Student: The target is a thioredoxin disulfide isomerase from Flavobacteriaceae: MCMKPKFLMLLFFLPLGLMAQDWEQDYQKVVQRASQENKLILLVFSGSDWCAPCIKLERTIWQSEEFQNHANANYVLYRADFPRKKANRLPNPILNQNKALAERFNTNGLFPLVILMRADETVLGQTGYKKLDPNAYIDHLNSFLIK

The starting design is a 93-residue minibinder: FFDYLKKEFPKANNFKDTKKLIKKIFKFIDNAEQLSYKQHDFLRDRVSKLLKKLKKNADSEEEKEFVEEILDLYDESGGFGWLEEMMEELEEE

The predicted pose of the binder on its target:
């Protein structure tokens, strides 16, 4: 039982602005939107309730204004999450979709894994958490485009 | 680090040495850019066993209070979900 629910609530509760943010709920829409809007796909494998570097990446990068502005202009975002707590279990259709994505793109089971792709799912680069400020992390992602 | 942990795990047989090894595991996870699912599971298993050792070896009221605090955070987070909070508890001497 959690005797400190207020703190946990802040950790799990996405900022109100991020609840309206572009993290798509359905991967099929991700591919369609990326093609239609001529954007890249940012695919993130995460363990939202157990993976410490995943949580740091969420808190320090994904929720930053710098990343949100960059992603809104350039990416369609999908988070393939794999929570461990029963209370956080995803609906079966989403969970099965995330497992299928992991079989395709995360064969080594790495967490976090951040993949930048074209709309046709050509992988441009992949990375993990970096102890960088948001703009430096964006530059890191952009380095995959220079190849 | 995994070879280091395998070597040091059986040597952690008192409260102080067990707490020290838990701290090293947390520092390793905190510095990690990525871990495999198997590495996360292995580390979670090792910490769970070390926390049992820590509880078994707690003698003073101060040690017992520490054990209860770290266990509450560990159990409620499902392991490493509250790593920063647990590391803050470990910094208290």
């Amino acid at each position: 039982m959690c005797m400190k629910p207020k703190f946990l609530m802040l950790l799990f509760f996405l900022p109100l602005g991020l609840m309206a943010q572009d993290w798509e709920q359905d991967y099929q829409k991700v591919v369609q939107r990326a093609s239609q809007e001529n954007k890249l796909i940012l695919l993130v494998f995460s363990g939202s309730d157990w993976c410490a570097p995943c949580i740091k990446l969420e808190r320090t990068i994904w929720q930053s204004e710098e990343f949100q502005n960059h992603a809104n202009a350039n990416y369609v975002l999908y988070r393939a999450d794999f929570p461990r707590k029963k209370a956080n279990r995803l609906p079966n259709p989403i969970l099965n979709q995330n497992k299928a994505l992991a079989e395709r793109f995360n064969t080594n089971g790495l967490f976090p894994l951040v993949i930048l792709m074209r709309a046709d799912e050509t992988v441009l680069g992949q990375t993990g958490y970096k102890k960088l400020d948001p703009n430096a992390y964006i530059d890191h992602l952009n380095s995959f485009l220079i190849k | 680090f995994f070879d280091y942990l395998k070597k040091e795990f059986p040597k952690a047989n008192n409260f102080k040495d067990t707490k020290k090894l838990i701290k090293k595991i947390f520092k390793f996870i905190d510095n990690a850019e990525q871990l495999s699912y198997k590495q996360h599971d292995f580390l979670r298993d090792r910490v769970s066993k070390l926390l049992k050792k820590l509880k078994k070896n707690a003698d003073s009221e101060e040690e017992k209070e520490f054990v209860e605090e770290i266990l509450d955070l560990y159990d409620e987070s499902g392991g490493f979900g509250w790593l920063e909070e647990m590391m803050e508890e470990l910094e208290e001497e």

Where do they meet?

Tutor: The binder's loop at 33 to 35 lies along target F111, P112 and T127 to K130. Its helix 3 meets target W50, C51 and R84, and its acidic side chains pair with target K56, R59, R84 and K130. All structures and outcomes here are computed predictions, and real binding may differ. Each mutant is built on the best design so far, the baseline, and compared with it.

Student: How does A32->W + W82->F compare with the baseline?

Tutor: It probably underperforms by a wide margin. Binder A32 grazes target P53 and Y129, and binder W82 rests on target C2, but the mutant cannot be placed reliably. Tryptophan may crowd the loop, though neither mutation is tested alone.

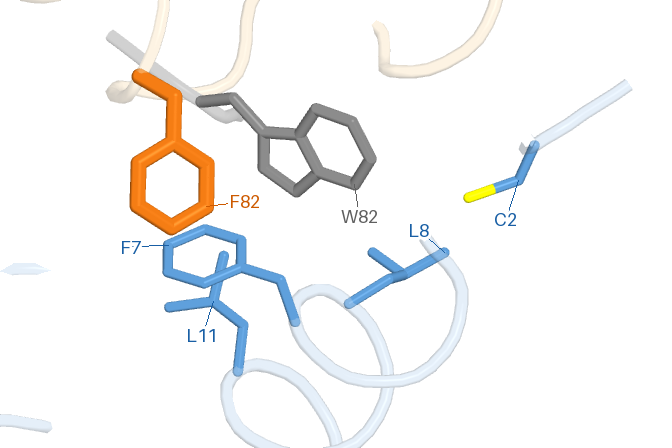
W82->F overlaid on the baseline pose, with the old side chain gray, the new one orange, and target C2, F7, L8 and L11 blue. Here and below, any dashes link polar atoms that lie close in one sampled model; the description keeps to bonds found in a majority of the models.

Student: Does D41->L + L83->I raise, lower or preserve binding?

Tutor: It is predicted to lower it. Leucine at 41 still touches target R84 but has no charge to keep the salt bridge. Isoleucine at 83 loses contact with target A52, and the binder shifts.

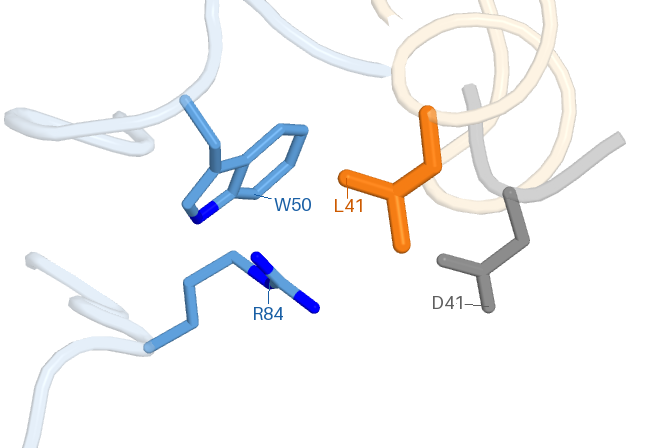
D41->L beside target W50 and R84.

Student: Is I29->K + D41->S a good or bad idea?

Tutor: Bad; predicted binding drops sharply. Binder I29 only brushes target A52, while binder D41 pairs with target R84. The mutant has no reliable pose, perhaps because it removes that pair and adds positive charge facing an already basic site.

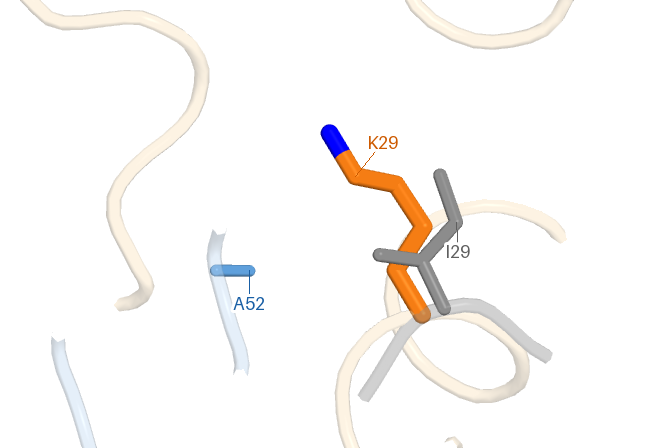
I29->K near target A52.

Student: Should Q34->Y + S77->W be avoided?

Tutor: Yes, binding is expected to drop. Binder Q34 hydrogen-bonds to the target backbone at P112 and T127. Tyrosine touches more of that surface but loses those bonds, suggesting that extra contact cannot replace them. Position 77 stays at the fringe of target D49 and K85.

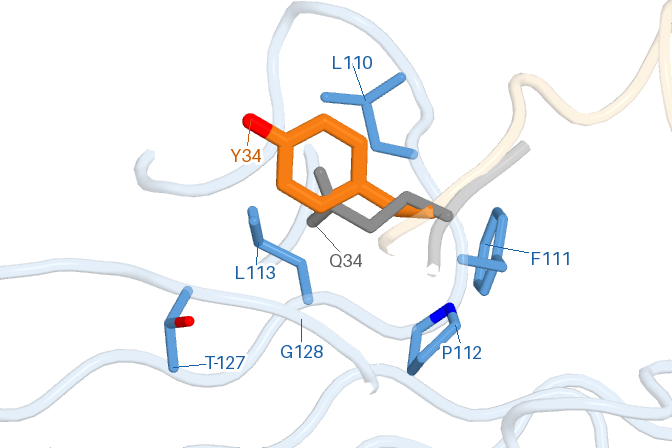
Q34->Y among target L110 to L113, T127 and G128.

Student: Is E76->F + E84->Y better, worse or a tie?

Tutor: Worse, by prediction. Binder E76 touches target M1 and makes a backbone hydrogen bond to target K85; phenylalanine keeps neither. Tyrosine at 84 trades a salt bridge with target R59 for contact with target K56.

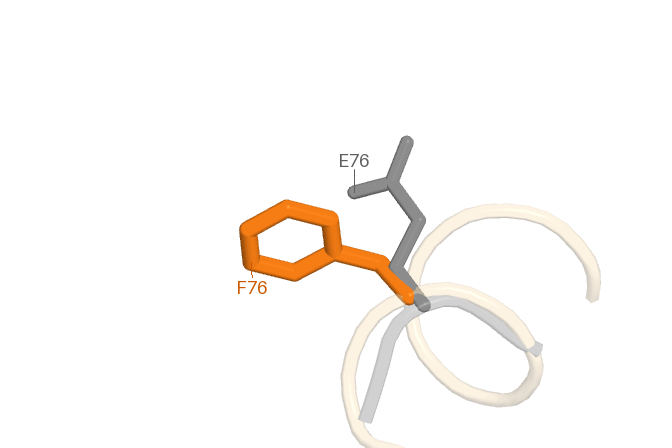
E76->F, with the baseline binder overlaid on the mutant's pose.

Student: Should I worry about Q34->L + S77->D?

Tutor: Yes, binding is predicted to worsen. Leucine still lies against target L110 and G128, but lacks the amide that bonds to the target backbone. Aspartate at 77 forms no salt bridge with nearby target K85, and the pose moves.

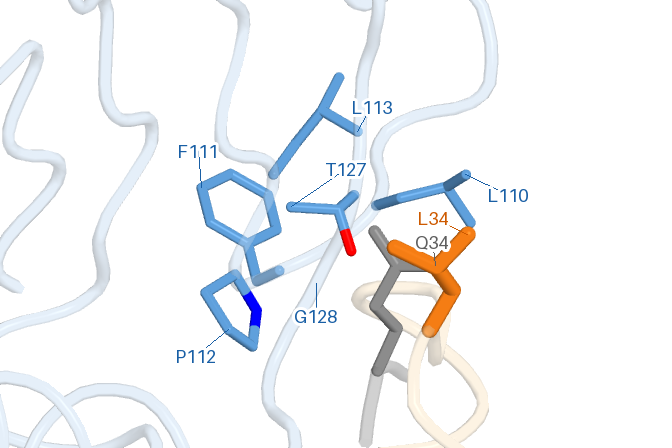
Q34->L among target L110 to L113, T127 and G128.

Student: How does D30->E + E33->M measure up?

Tutor: It probably underperforms the baseline. Glutamate at 30 pairs with target K56 and K131 but loses the backbone hydrogen bond to the former. Methionine keeps the backbone bond to target Y129 and gives up the salt bridge with target K130. The binder shifts, and its Y37 lets go of target R84, G109 and F111.

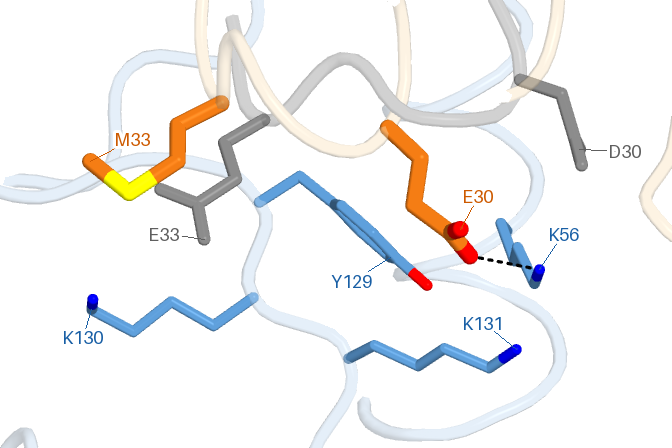
D30->E + E33->M with target K56, Y129, K130 and K131.

Student: What does Q34->S + L35->F do to binding?

Tutor: It lowers it in the prediction. Serine touches target P112 but seems too short for glutamine's hydrogen bonds. Phenylalanine keeps the backbone bond to target F111 and adds contact with target P53. Tyrosine, leucine and serine at 34 all lose the same bonds, which points to the amide, although each comes with another mutation.

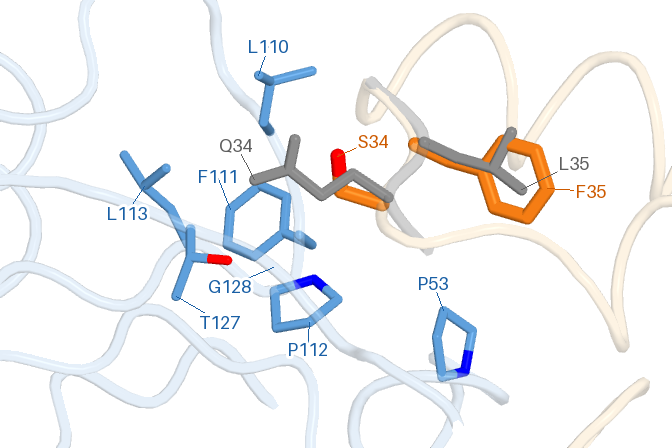
Q34->S + L35->F with target P53, L110 to L113, T127 and G128.

Student: I29->M + E85->D: good idea or bad?

Tutor: Bad; modelled binding drops. Methionine, like isoleucine, only skims the area around target A52, and the shorter aspartate loses contact with target F7. Other contacts come and go, leaving the cause unclear.

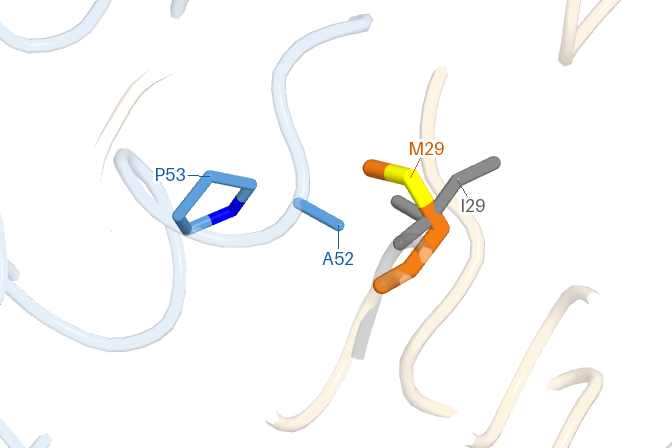
I29->M near target A52 and P53.

Student: Is E33->V + E76->Q one to avoid?

Tutor: Yes, predicted binding falls steeply. In the baseline, binder E33 holds target Y129 and K130, and binder E76 contacts target M1 and K85. Removing acids near lysines may hurt, but the mutant gives no dependable pose to inspect.

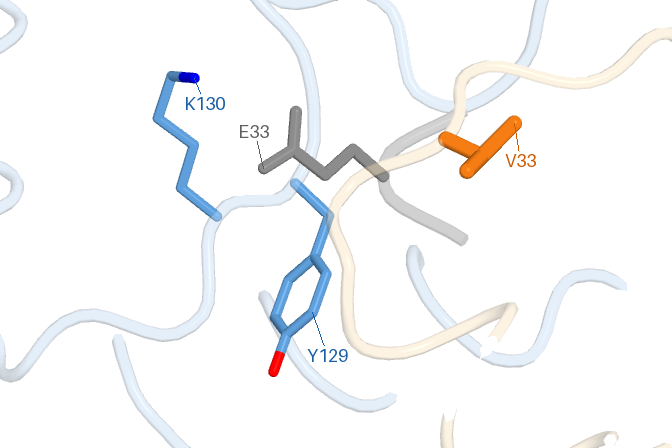
E33->V beside target Y129 and K130.

Student: Better, worse or tie for Y74->L + D75->E?

Tutor: Better, as predicted, and it becomes the baseline. Neither helix 4 position has a lasting target contact before or after, so the effect is presumably indirect. Binder H40 gains contact with target P53 and a hydrogen bond to the target F111 backbone, while the backbone of binder G78 bonds to target R84. Some bonds go, including binder Y37 to target R84 and binder E76 to target K85.

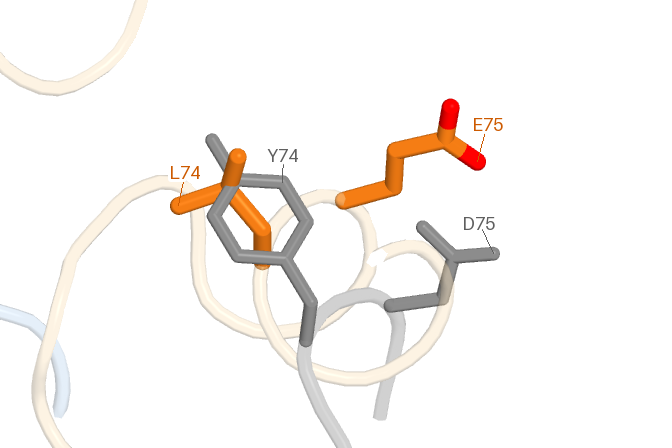
Y74->L + D75->E, with no target residue close enough to draw.

Student: Is D30->Q + S77->V cause for concern?

Tutor: No, it seems to leave predicted binding alone, so the baseline stays. Glutamine loses the salt bridge with target K56 but keeps the backbone bond. Valine settles against target D49 and K85, and binder E76 pairs with that lysine, so gains may offset the loss.

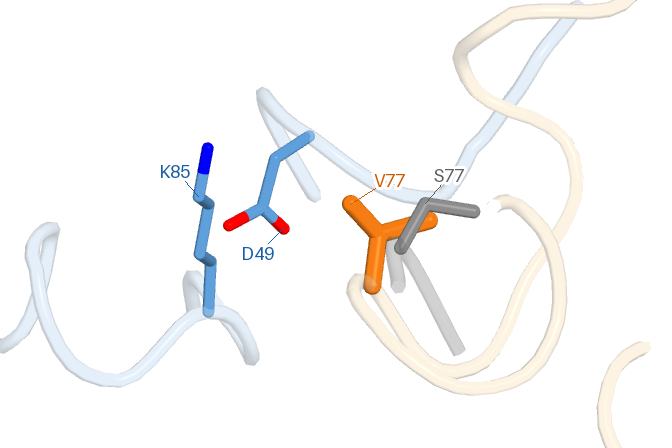
S77->V beside target D49 and K85.

Student: How does D30->P + S77->Q compare?

Tutor: It probably underperforms. Proline loses both the salt bridge and the backbone bond to target K56, and its ring may distort helix 2. Glutamine at 77 touches target K85, while binder G81 loses a backbone bond that the baseline makes with target W50.

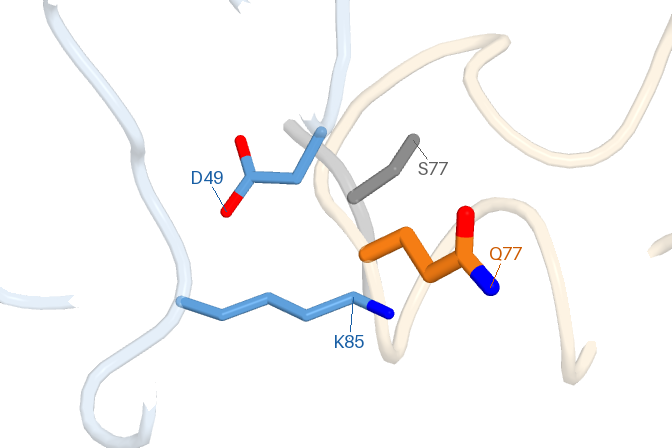
S77->Q beside target D49 and K85.

Student: Does H40->V + F80->A raise, lower or preserve binding?

Tutor: It is predicted to lower it greatly. Binder H40 fits against target W50, C51 and P53 while bonding to the target F111 backbone; small, nonpolar valine retains only the tryptophan contact. Position 80 loses its backbone bond to target W50, and the binder shifts.

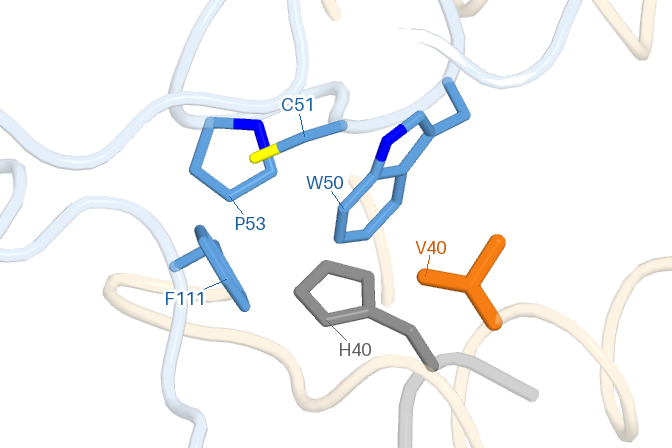
H40->V among target W50, C51, P53 and F111.

Student: Is Q39->E + R44->K a good or bad idea?

Tutor: Neither, really. Predicted binding holds steady, and the baseline stays. Position 39 has no lasting target contact either way, and lysine at 44 leaves a positive charge near target R84, just as arginine does.

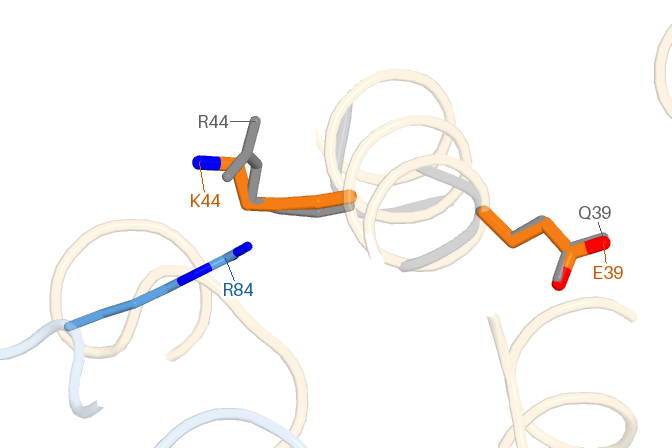
Q39->E + R44->K with target R84.

Student: Should A32->G + L35->Y be avoided?

Tutor: Yes, computed binding drops. Glycine, like alanine, only grazes target P53 and Y129. Tyrosine keeps the backbone bond to target F111 and reaches target P53, but binder H40 loses its hold on target C51, P53 and F111. As with phenylalanine, an added ring contact at 35 brings no net gain for the pair.

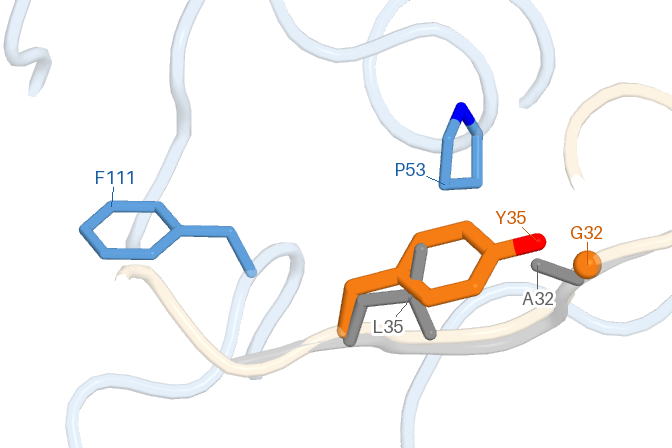
A32->G + L35->Y with target P53 and F111.

Student: How would you tag H40->N + D41->E: better, worse or tie?

Tutor: Worse, in the prediction. Glutamate preserves the salt bridge with target R84, though binder G78 loses its bond to that arginine. Asparagine, like valine, keeps only target W50, suggesting that polarity alone cannot replace histidine's ring and reach.

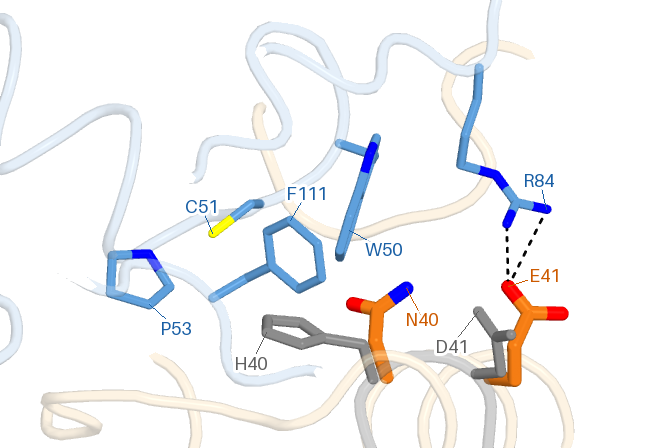
H40->N + D41->E with target W50, C51, P53, R84 and F111.

Student: Should I be worried about E33->W + G81->E?

Tutor: Yes, binding is expected to weaken. Tryptophan stays on target Y129 but loses target K130. Glutamate at 81 loses the backbone bond to target W50, perhaps because this loop needs glycine's flexibility, and the pose changes.

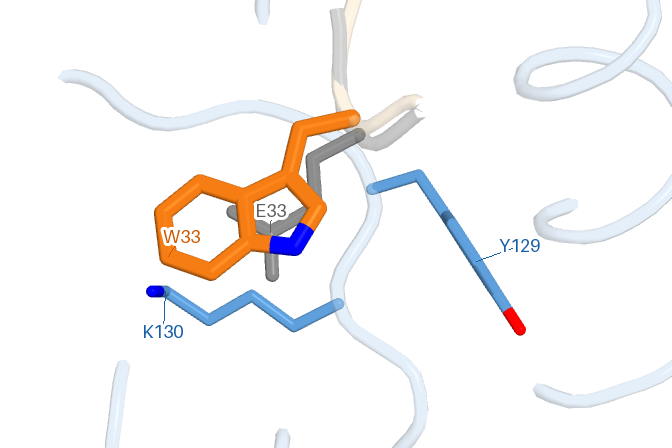
E33->W beside target Y129 and K130.

Student: How does Q39->E + W82->N compare with the baseline?

Tutor: It probably outperforms it, and both mutations are kept. Neither position holds the target before or after. Binder L83 gains contact with target A52 while binder E84 loses contact with target K56, which hardly explains the gain. Q39->E also appears in a tie, hinting at W82->N without isolating it.

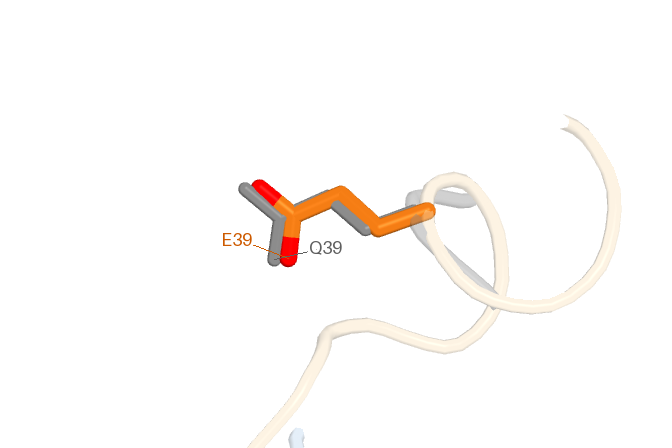
Q39->E, with no target residue close enough to draw.

Student: Which design is best overall?

Tutor: The one carrying Q39->E + Y74->L + D75->E + W82->N, which is predicted to be far better than the start: FFDYLKKEFPKANNFKDTKKLIKKIFKFIDNAEQLSYKEHDFLRDRVSKLLKKLKKNADSEEEKEFVEEILDLLEESGGFGNLEEMMEELEEE

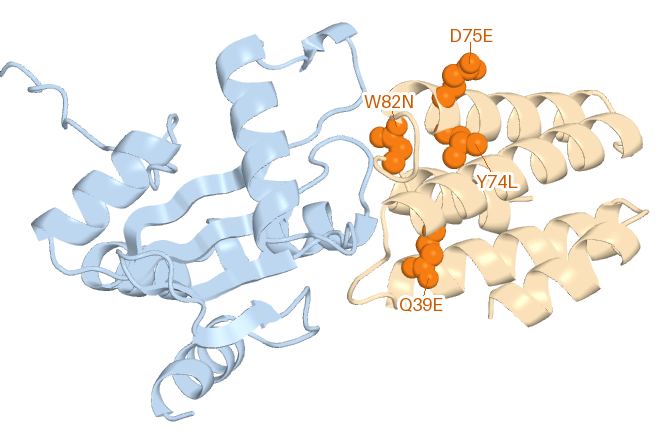
The final complex, with the target pale blue, the binder pale orange and the mutated side chains as orange spheres.

Student: So what does this target want from a binder?

Tutor: The predictions favor keeping the central contacts, though paired mutations make each position's role an inference. On the binder, that means glutamine at 34 to bond to the target P112 backbone, and histidine at 40 to fit target W50 and C51 and bond to target F111. Binder Y37, never varied, lays its ring against target W50, R84 and F111. Acids at binder 33, 41 and 84 suit target K130, R84 and R59, respectively, while the charge at binder 30 looks more negotiable.

They also favor preserving backbone bonds: binder E33 to target Y129, binder L35 to target F111, and binder F80 and G81 to target W50. They disfavor mutants with aromatics at binder 34 or 35, proline at 30, smaller residues at 40, or no acid at 33, 41 or 84. The predicted gains come from positions that do not themselves hold the target.